# Mutating a minibinder against antitoxin HicB

The target is antitoxin HicB.

Target sequence: MSKSETLLAKVKNNPYYPIKVFYSEEDKGFIAVISDLPGCSAFGETEEEALREVKIAQELWIKTARKERRKIPRPSSENMYSGKILARTPKSLHKALMEKAKQEGVSLNQLVVYILSSGLEKRTNPIKP

Starting binder sequence: MKIEVPNPDLVRARLDGDYLFVEDRRTGRVFRVFLNPEELEAMGIPFVFAYRGVQVRYSNGRVTVEVVD

All structures and effects on binding described here are computed predictions rather than measurements.

Step 1. The mutation R57V replaces an arginine in binder strand 6, whose contacts are unknown because the starting design cannot be placed reliably on the target. It seems that R57V is favorable to predicted binding, and it is kept. The new valine only grazes target T64, so direct contact explains little. Valine favors strands and may help by steadying this one.

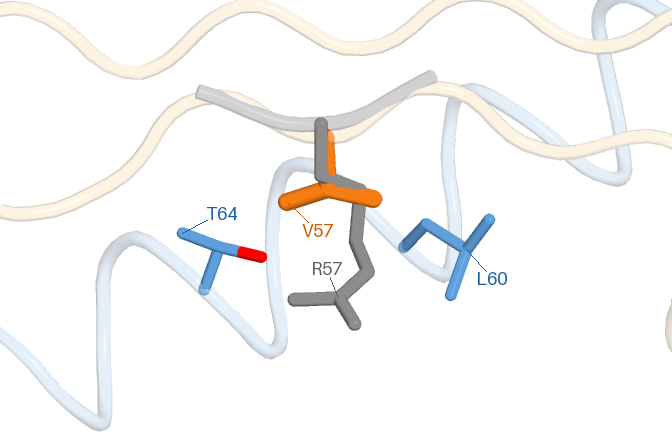
R57V near target L60 and T64, with the old side chain gray, the new one orange and target residues blue. Here and below, any dashes link polar atoms that lie close in one sampled model; the text goes by what most predictions agree on, which may be fewer bonds.

Step 2. F49Y+G53N changes a strand 5 phenylalanine lying against target A42 and F43, and a loop glycine that brushes target E53. The variant's predicted affinity is far lower than that of the best design so far, and it is dropped. No reliable binding arrangement emerges. The added hydroxyl or the loss of glycine's flexibility could be responsible.

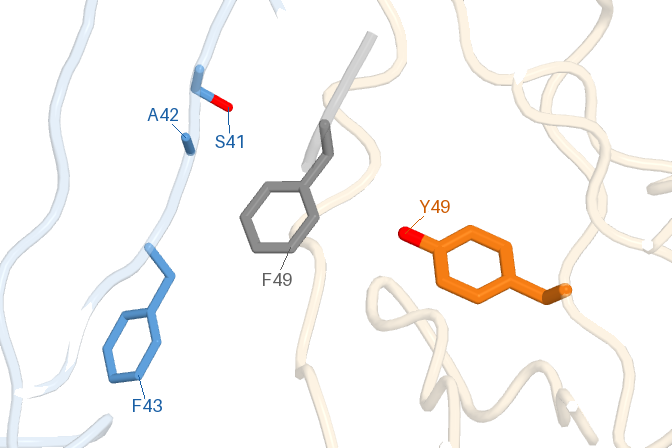
F49Y, overlaid on the earlier design's pose, with target S41, A42 and F43.

Step 3. P46I replaces a loop proline nestled against target W61, T64, A65 and R70. Applied to this binder, it yields a tighter predicted complex and is carried forward. Isoleucine keeps those neighbors and adds a backbone hydrogen bond to target W61, plausibly because the chain is freed from the proline ring. Elsewhere, binder A50 and V57 gain contact with target I56 and L60, respectively, and binder N60 hydrogen-bonds to target E68.

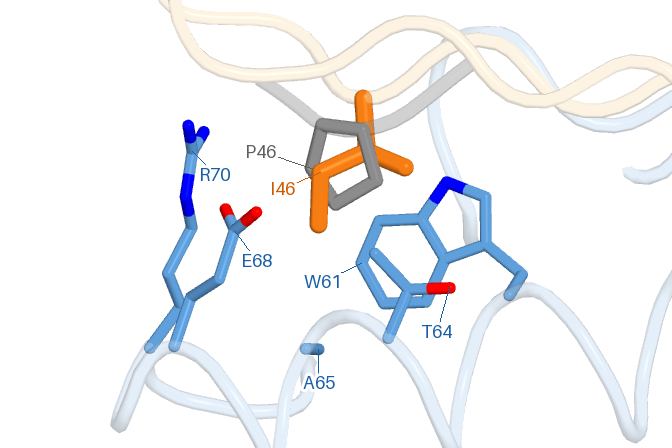
P46I among target W61, T64, A65, E68 and R70.

Step 4. V48Y alters a strand 5 valine whose backbone pairs with target G39 and S41 while its side chain meets target A57, L60 and W61. Once it is made, the modelled interaction is undermined, so valine stays. Tyrosine only skims target S41 and A42, and the backbone hydrogen bonds from binder positions 44, 46 and 48 disappear. The ring is probably too large to let the strand lie close.

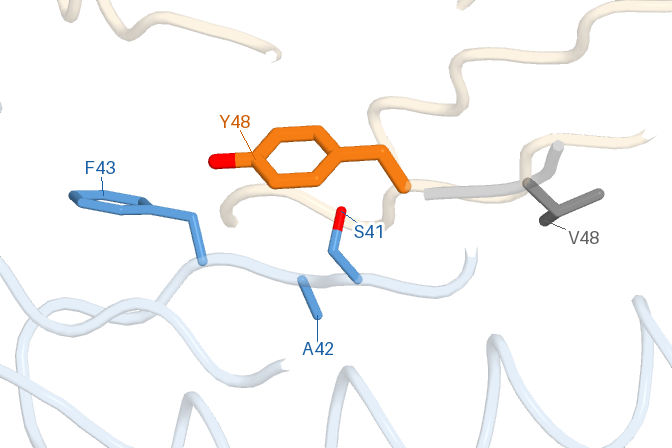
V48Y near target S41, A42 and F43, with the old binder overlaid on the new pose.

Step 5. Q55D replaces a strand 6 glutamine resting on target L60. The variant shows greatly reduced predicted binding and is set aside. Aspartate still touches the same leucine, so the contacts do not explain the drop. One possibility is the cost of holding a negative charge against a hydrophobic surface.

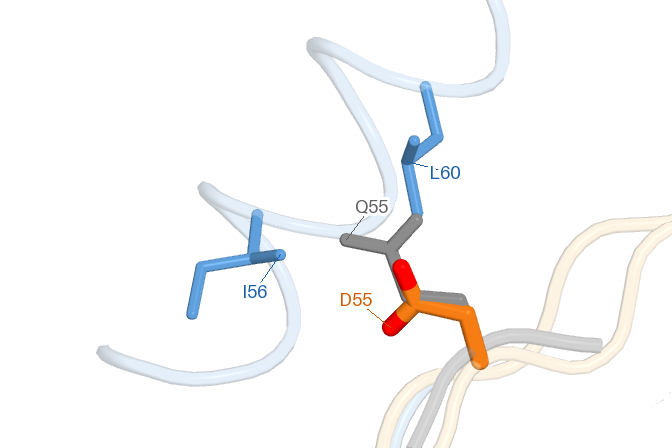
Q55D beside target I56 and L60.

Step 6. V54I+Q55H changes that glutamine beside target L60 again, along with a neighboring valine that has no lasting target contact. The prediction is that the pair does essentially nothing to binding, and it is not adopted. Histidine reaches target I56 and L60, while binder A50 and V57 lose their respective contacts with them. The gains and losses may cancel.

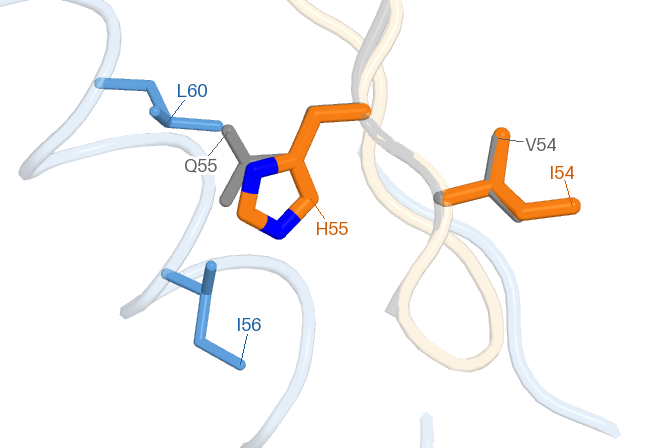
V54I+Q55H with target I56 and L60.

Step 7. Y19R+V48F+R52K alters three binder sites. Y19 in strand 3 hydrogen-bonds to target E26, V48 sits against target A57, L60 and W61, and loop residue R52 forms salt bridges with target E45 and E49. Placed in the best design so far, the set seems highly unfavorable to predicted binding and is rejected. The binder no longer docks convincingly. Crowding at position 48 would echo step 4, though that mutation is not isolated here.

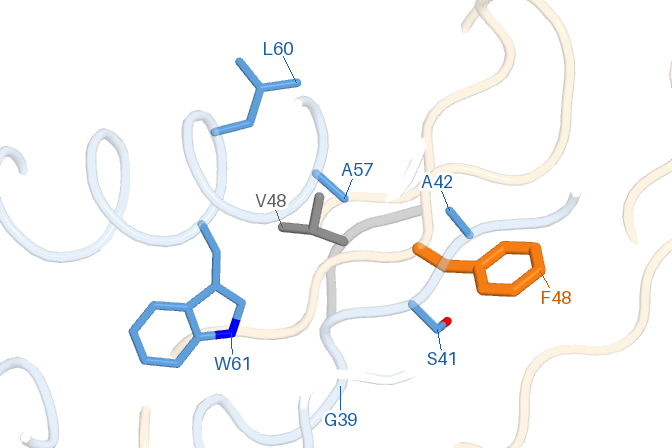
V48F among target G39, S41, A57, L60 and W61.

Step 8. A50W+Y51V changes two strand 5 residues, an alanine facing target I56 and A57 and a tyrosine lying on target F43. Seemingly, the variant's computed affinity is much lower, and neither mutation is kept. Its position on the target is uncertain. Tryptophan may overfill the space beside the target helix, or valine may cover the phenylalanine poorly.

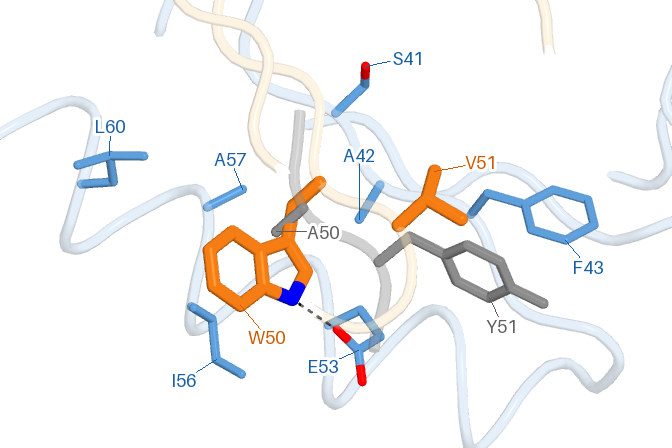
A50W+Y51V near target F43, E53, I56 and A57.

Step 9. I46W replaces the loop isoleucine that contacts target W61, T64, A65 and R70. This mutation yields a far looser binder in the prediction, so isoleucine remains. No dependable complex is found. The likely reason is that a site suited to a branched aliphatic group cannot hold a broad, rigid indole.

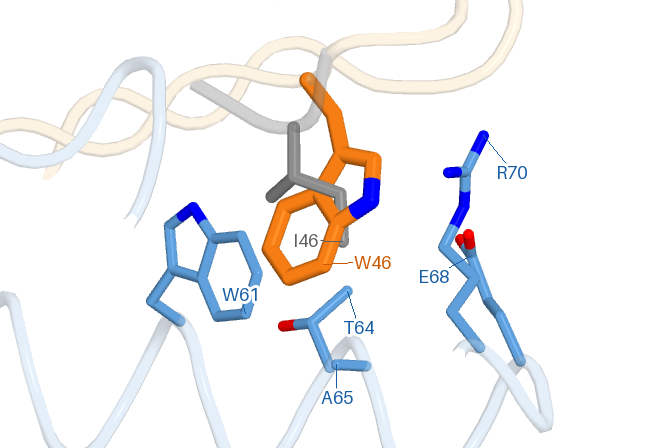
I46W among target W61, T64, A65 and R70.

Step 10. Y19T+I45L+F49S changes the tyrosine bonded to target E26, a loop isoleucine against target P38, and the phenylalanine covering target S41, A42 and F43. Once these are made, the predicted interaction is severely undermined, and all are discarded. The binder has no clear placement. Removing the aromatic cover from the target strand is a plausible cause, but the other mutations may contribute.

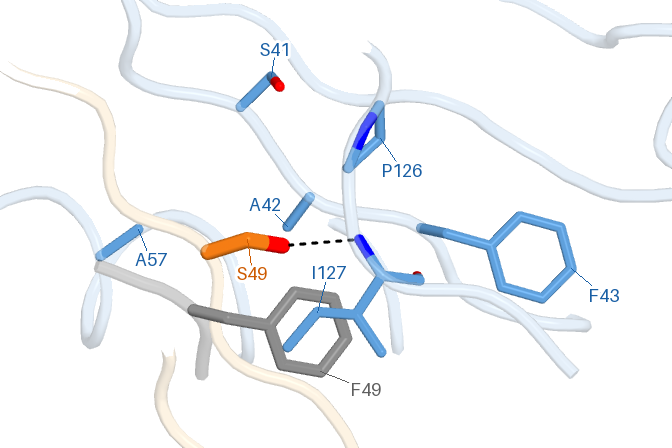
F49S near target S41, A42 and F43.

Step 11. I46F+F47H+V48L alters consecutive binder residues: I46 lies by target W61, T64, A65 and R70, F47 on target G39, and V48 against target A57, L60 and W61. The variant shows reduced binding in the model and is not retained. Binder F46 moves to target P38 and G39, while H47 only brushes that glycine. Binder L48 keeps backbone pairing with target S41 alone. Both enlarged side chains lose the helix, suggesting a poor fit there.

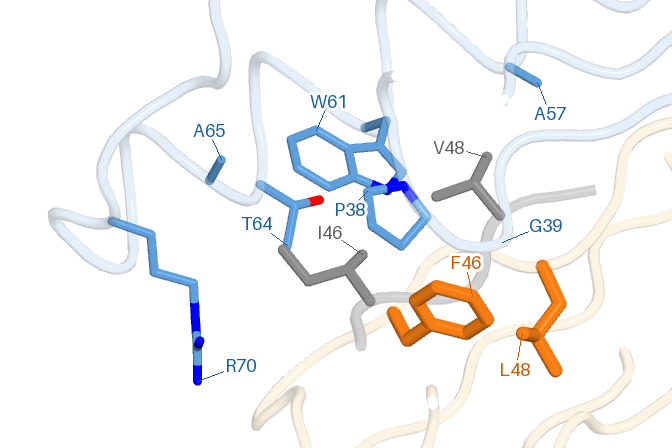
I46F+V48L with target P38, G39, A57, W61 and T64.

Step 12. Y19T+G44K+F49L replaces the partner of target E26, a loop glycine whose backbone bonds to target R70, and the ring over target S41, A42 and F43. The prediction is sharply reduced binding, and the best design so far stands. No trustworthy contacts can be assigned. Lysine may repel the target arginine, although the variant also shares the loss of binder Y19 and F49 with step 10.

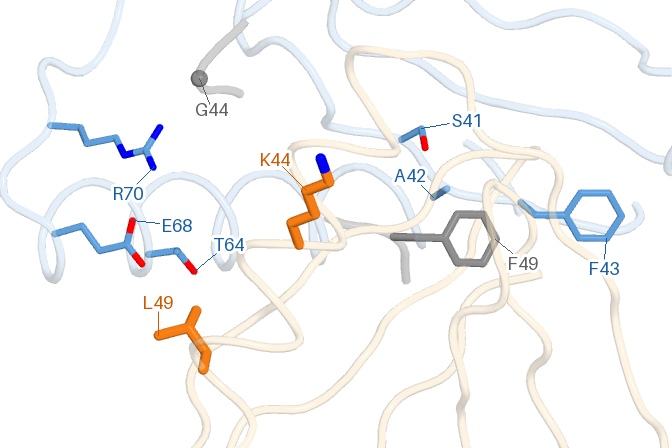
G44K+F49L, overlaid on the earlier design's pose, with target S41, A42, F43 and R70.

Step 13. I45L+A50V+Q55H changes the isoleucine on target P38, the alanine facing target I56 and A57, and the glutamine on target L60. It seems that this combination favors predicted binding, and all three are carried forward. Binder V50 pairs its backbone with target S41 and F43 and contacts target E53, I56 and A57. Binder H55 stays on target L60, and binder L45 grazes target R70. Better filling at position 50 may outweigh the loss of binder I46's hydrogen bond and of a salt bridge from binder R32 to target D27, but no mutation can be credited alone.

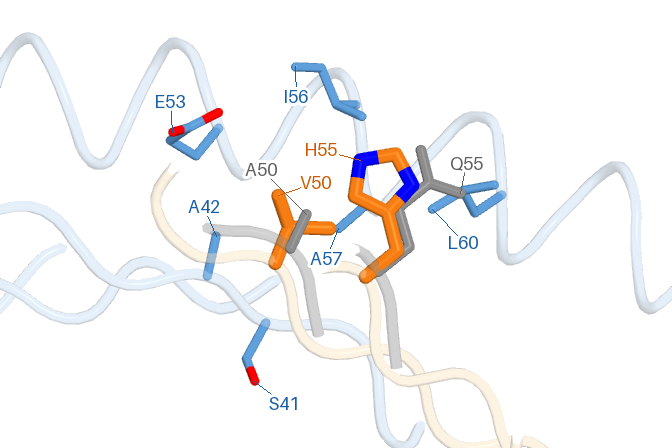
A50V+Q55H near target S41, E53, I56, A57 and L60.

Step 14. I46L+V50A changes the isoleucine beside target W61, T64, A65 and R70, and the valine against target E53, I56 and A57. The variant's expected affinity is lower, and it is dropped. Leucine keeps the same neighbors. Alanine preserves the backbone pairing but loses target E53 and I56, which suggests a cost to shrinking this side chain, although leucine's shape may also matter.

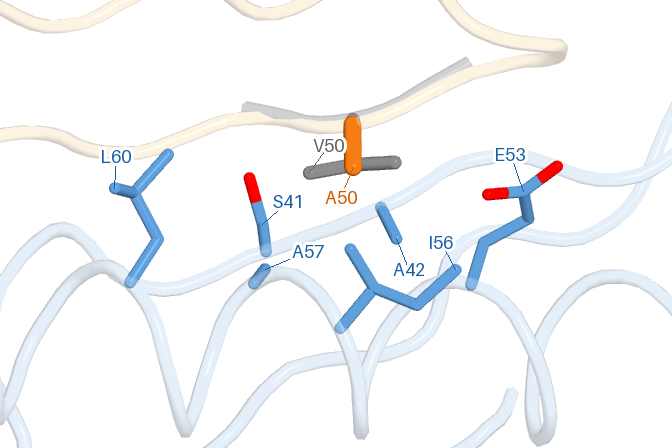
V50A beside target E53, I56 and A57.

Step 15. V50Y+R52I replaces that helix-facing valine and the arginine that forms salt bridges with target E45 and E49. Applied to this binder, the pair yields much looser predicted binding and is rejected. The complex cannot be modelled with confidence. Tyrosine may crowd the helix, as proposed for tryptophan in step 8, and isoleucine offers the glutamates no complementary charge.

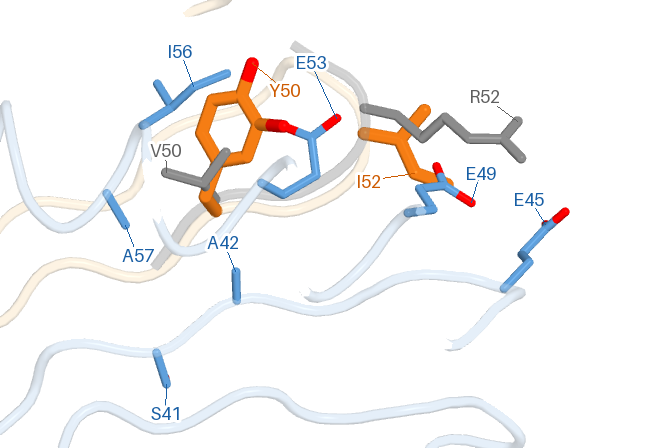
V50Y+R52I with target E45, E49, E53, I56 and A57.

Step 16. G44N+V54I changes the glycine whose backbone bonds to target R70 and the strand 6 valine with no persistent target partner. Once both are made, the computed interaction is strengthened, and they are kept. Asparagine retains the backbone bond and adds a side-chain hydrogen bond to the same arginine, while binder R29 gains a salt bridge with target E45. Binder I54 still makes no steady contact, so N44 is the likelier contributor, though an indirect effect of I54 is possible.

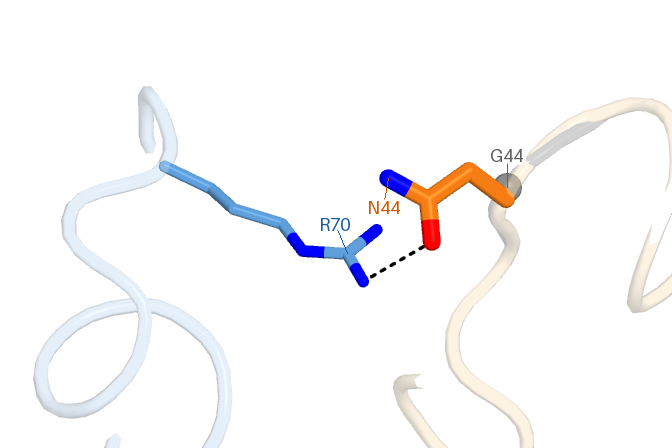
G44N beside target R70.

Step 17. P6L+L45I+V50A alters a loop proline with no regular target contact, the leucine grazing target R70, and the valine against target E53, I56 and A57. The variant shows reduced predicted binding and is set aside. Binder L6 finds no partner, I45 lightly touches target P38 and R70, and binder Y51 no longer rests against target E45. Alanine again loses target E53 and I56, supporting the inference from step 14.

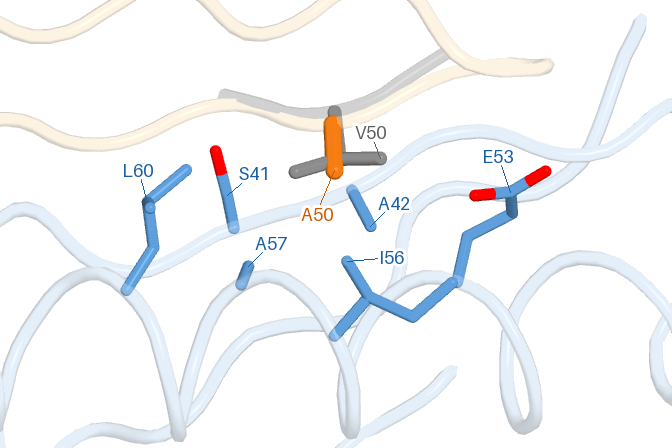
V50A with target S41, E53, I56 and A57.

Step 18. I46V shortens the side chain lying among target W61, T64, A65 and R70. The prediction is that it reduces binding, so isoleucine is retained. Valine loses target A65 while keeping the others. Together with step 9, this suggests a closely sized site, which valine underfills and tryptophan overfills.

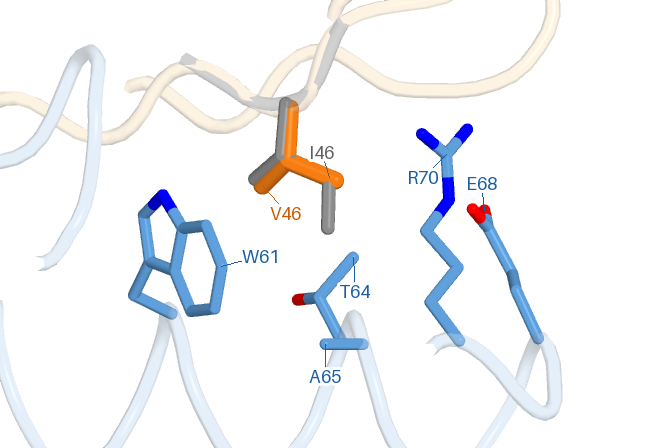
I46V among target W61, T64, A65 and R70.

Step 19. N44K+F49L+N60S replaces the asparagine bonded to target R70, the phenylalanine over target S41, A42 and F43, and a loop asparagine brushing target E68 and R70. The set seems strongly unfavorable to predicted binding and is discarded. The binder shifts: its K44 and S60 have no stable contacts, L49 merely skims target I127, and its R32 and Y51 lose their links to target E26 and E45. As in step 12, charge repulsion or the missing ring could be responsible.

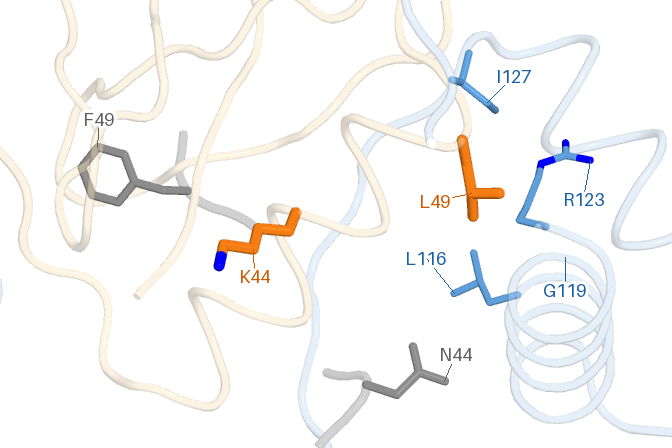
N44K+F49L with target L116, G119, R123 and I127, the old binder overlaid on the new pose.

The best design overall comes from step 16 and carries G44N+I45L+P46I+A50V+V54I+Q55H+R57V. It is predicted to bind far better than the starting design, through a confidently modelled interface.

Final binder sequence: MKIEVPNPDLVRARLDGDYLFVEDRRTGRVFRVFLNPEELEAMNLIFVFVYRGIHVVYSNGRVTVEVVD

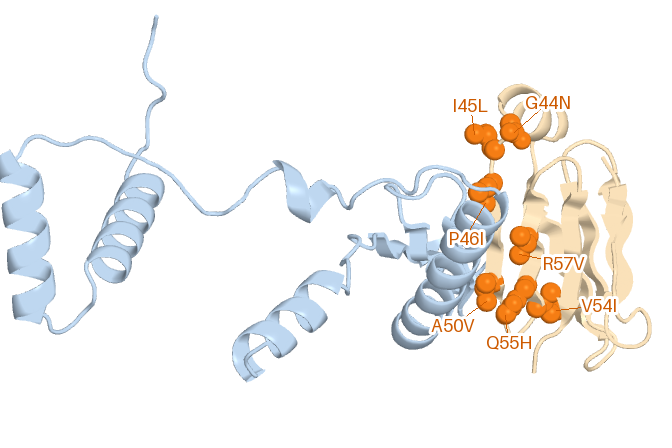
The final complex, with the target pale blue, the binder pale orange and side chains that differ from the start as orange spheres.

Against HicB, the predictions favor a binder strand that pairs its backbone with target G39, S41 and F43 and turns compact, branched side chains toward the neighboring helix. Binder V48 meets target A57, L60 and W61, and binder V50 meets target E53, I56 and A57. In the preceding loop, isoleucine is the best residue tried at position 46, reaching target W61, T64, A65 and R70. The alternating aromatic residues of the binder, F47, F49 and Y51, cover target G39, S41 to F43, and E45.

Around this core, the favored design supplies polar partners. Binder R29 and R52 form salt bridges with target E45, and binder R32 with target E26. Binder N44 and S59 hydrogen-bond to target R70 and E68, respectively, while binder H55 rests on target L60.

The predictions most directly disfavor tryptophan, valine or proline at binder position 46, tyrosine at 48 and aspartate at 55. With less certainty, because the mutations come in groups, they also argue against alanine or an aromatic ring at 50, lysine at 44, and replacing Y19, F49 or R52.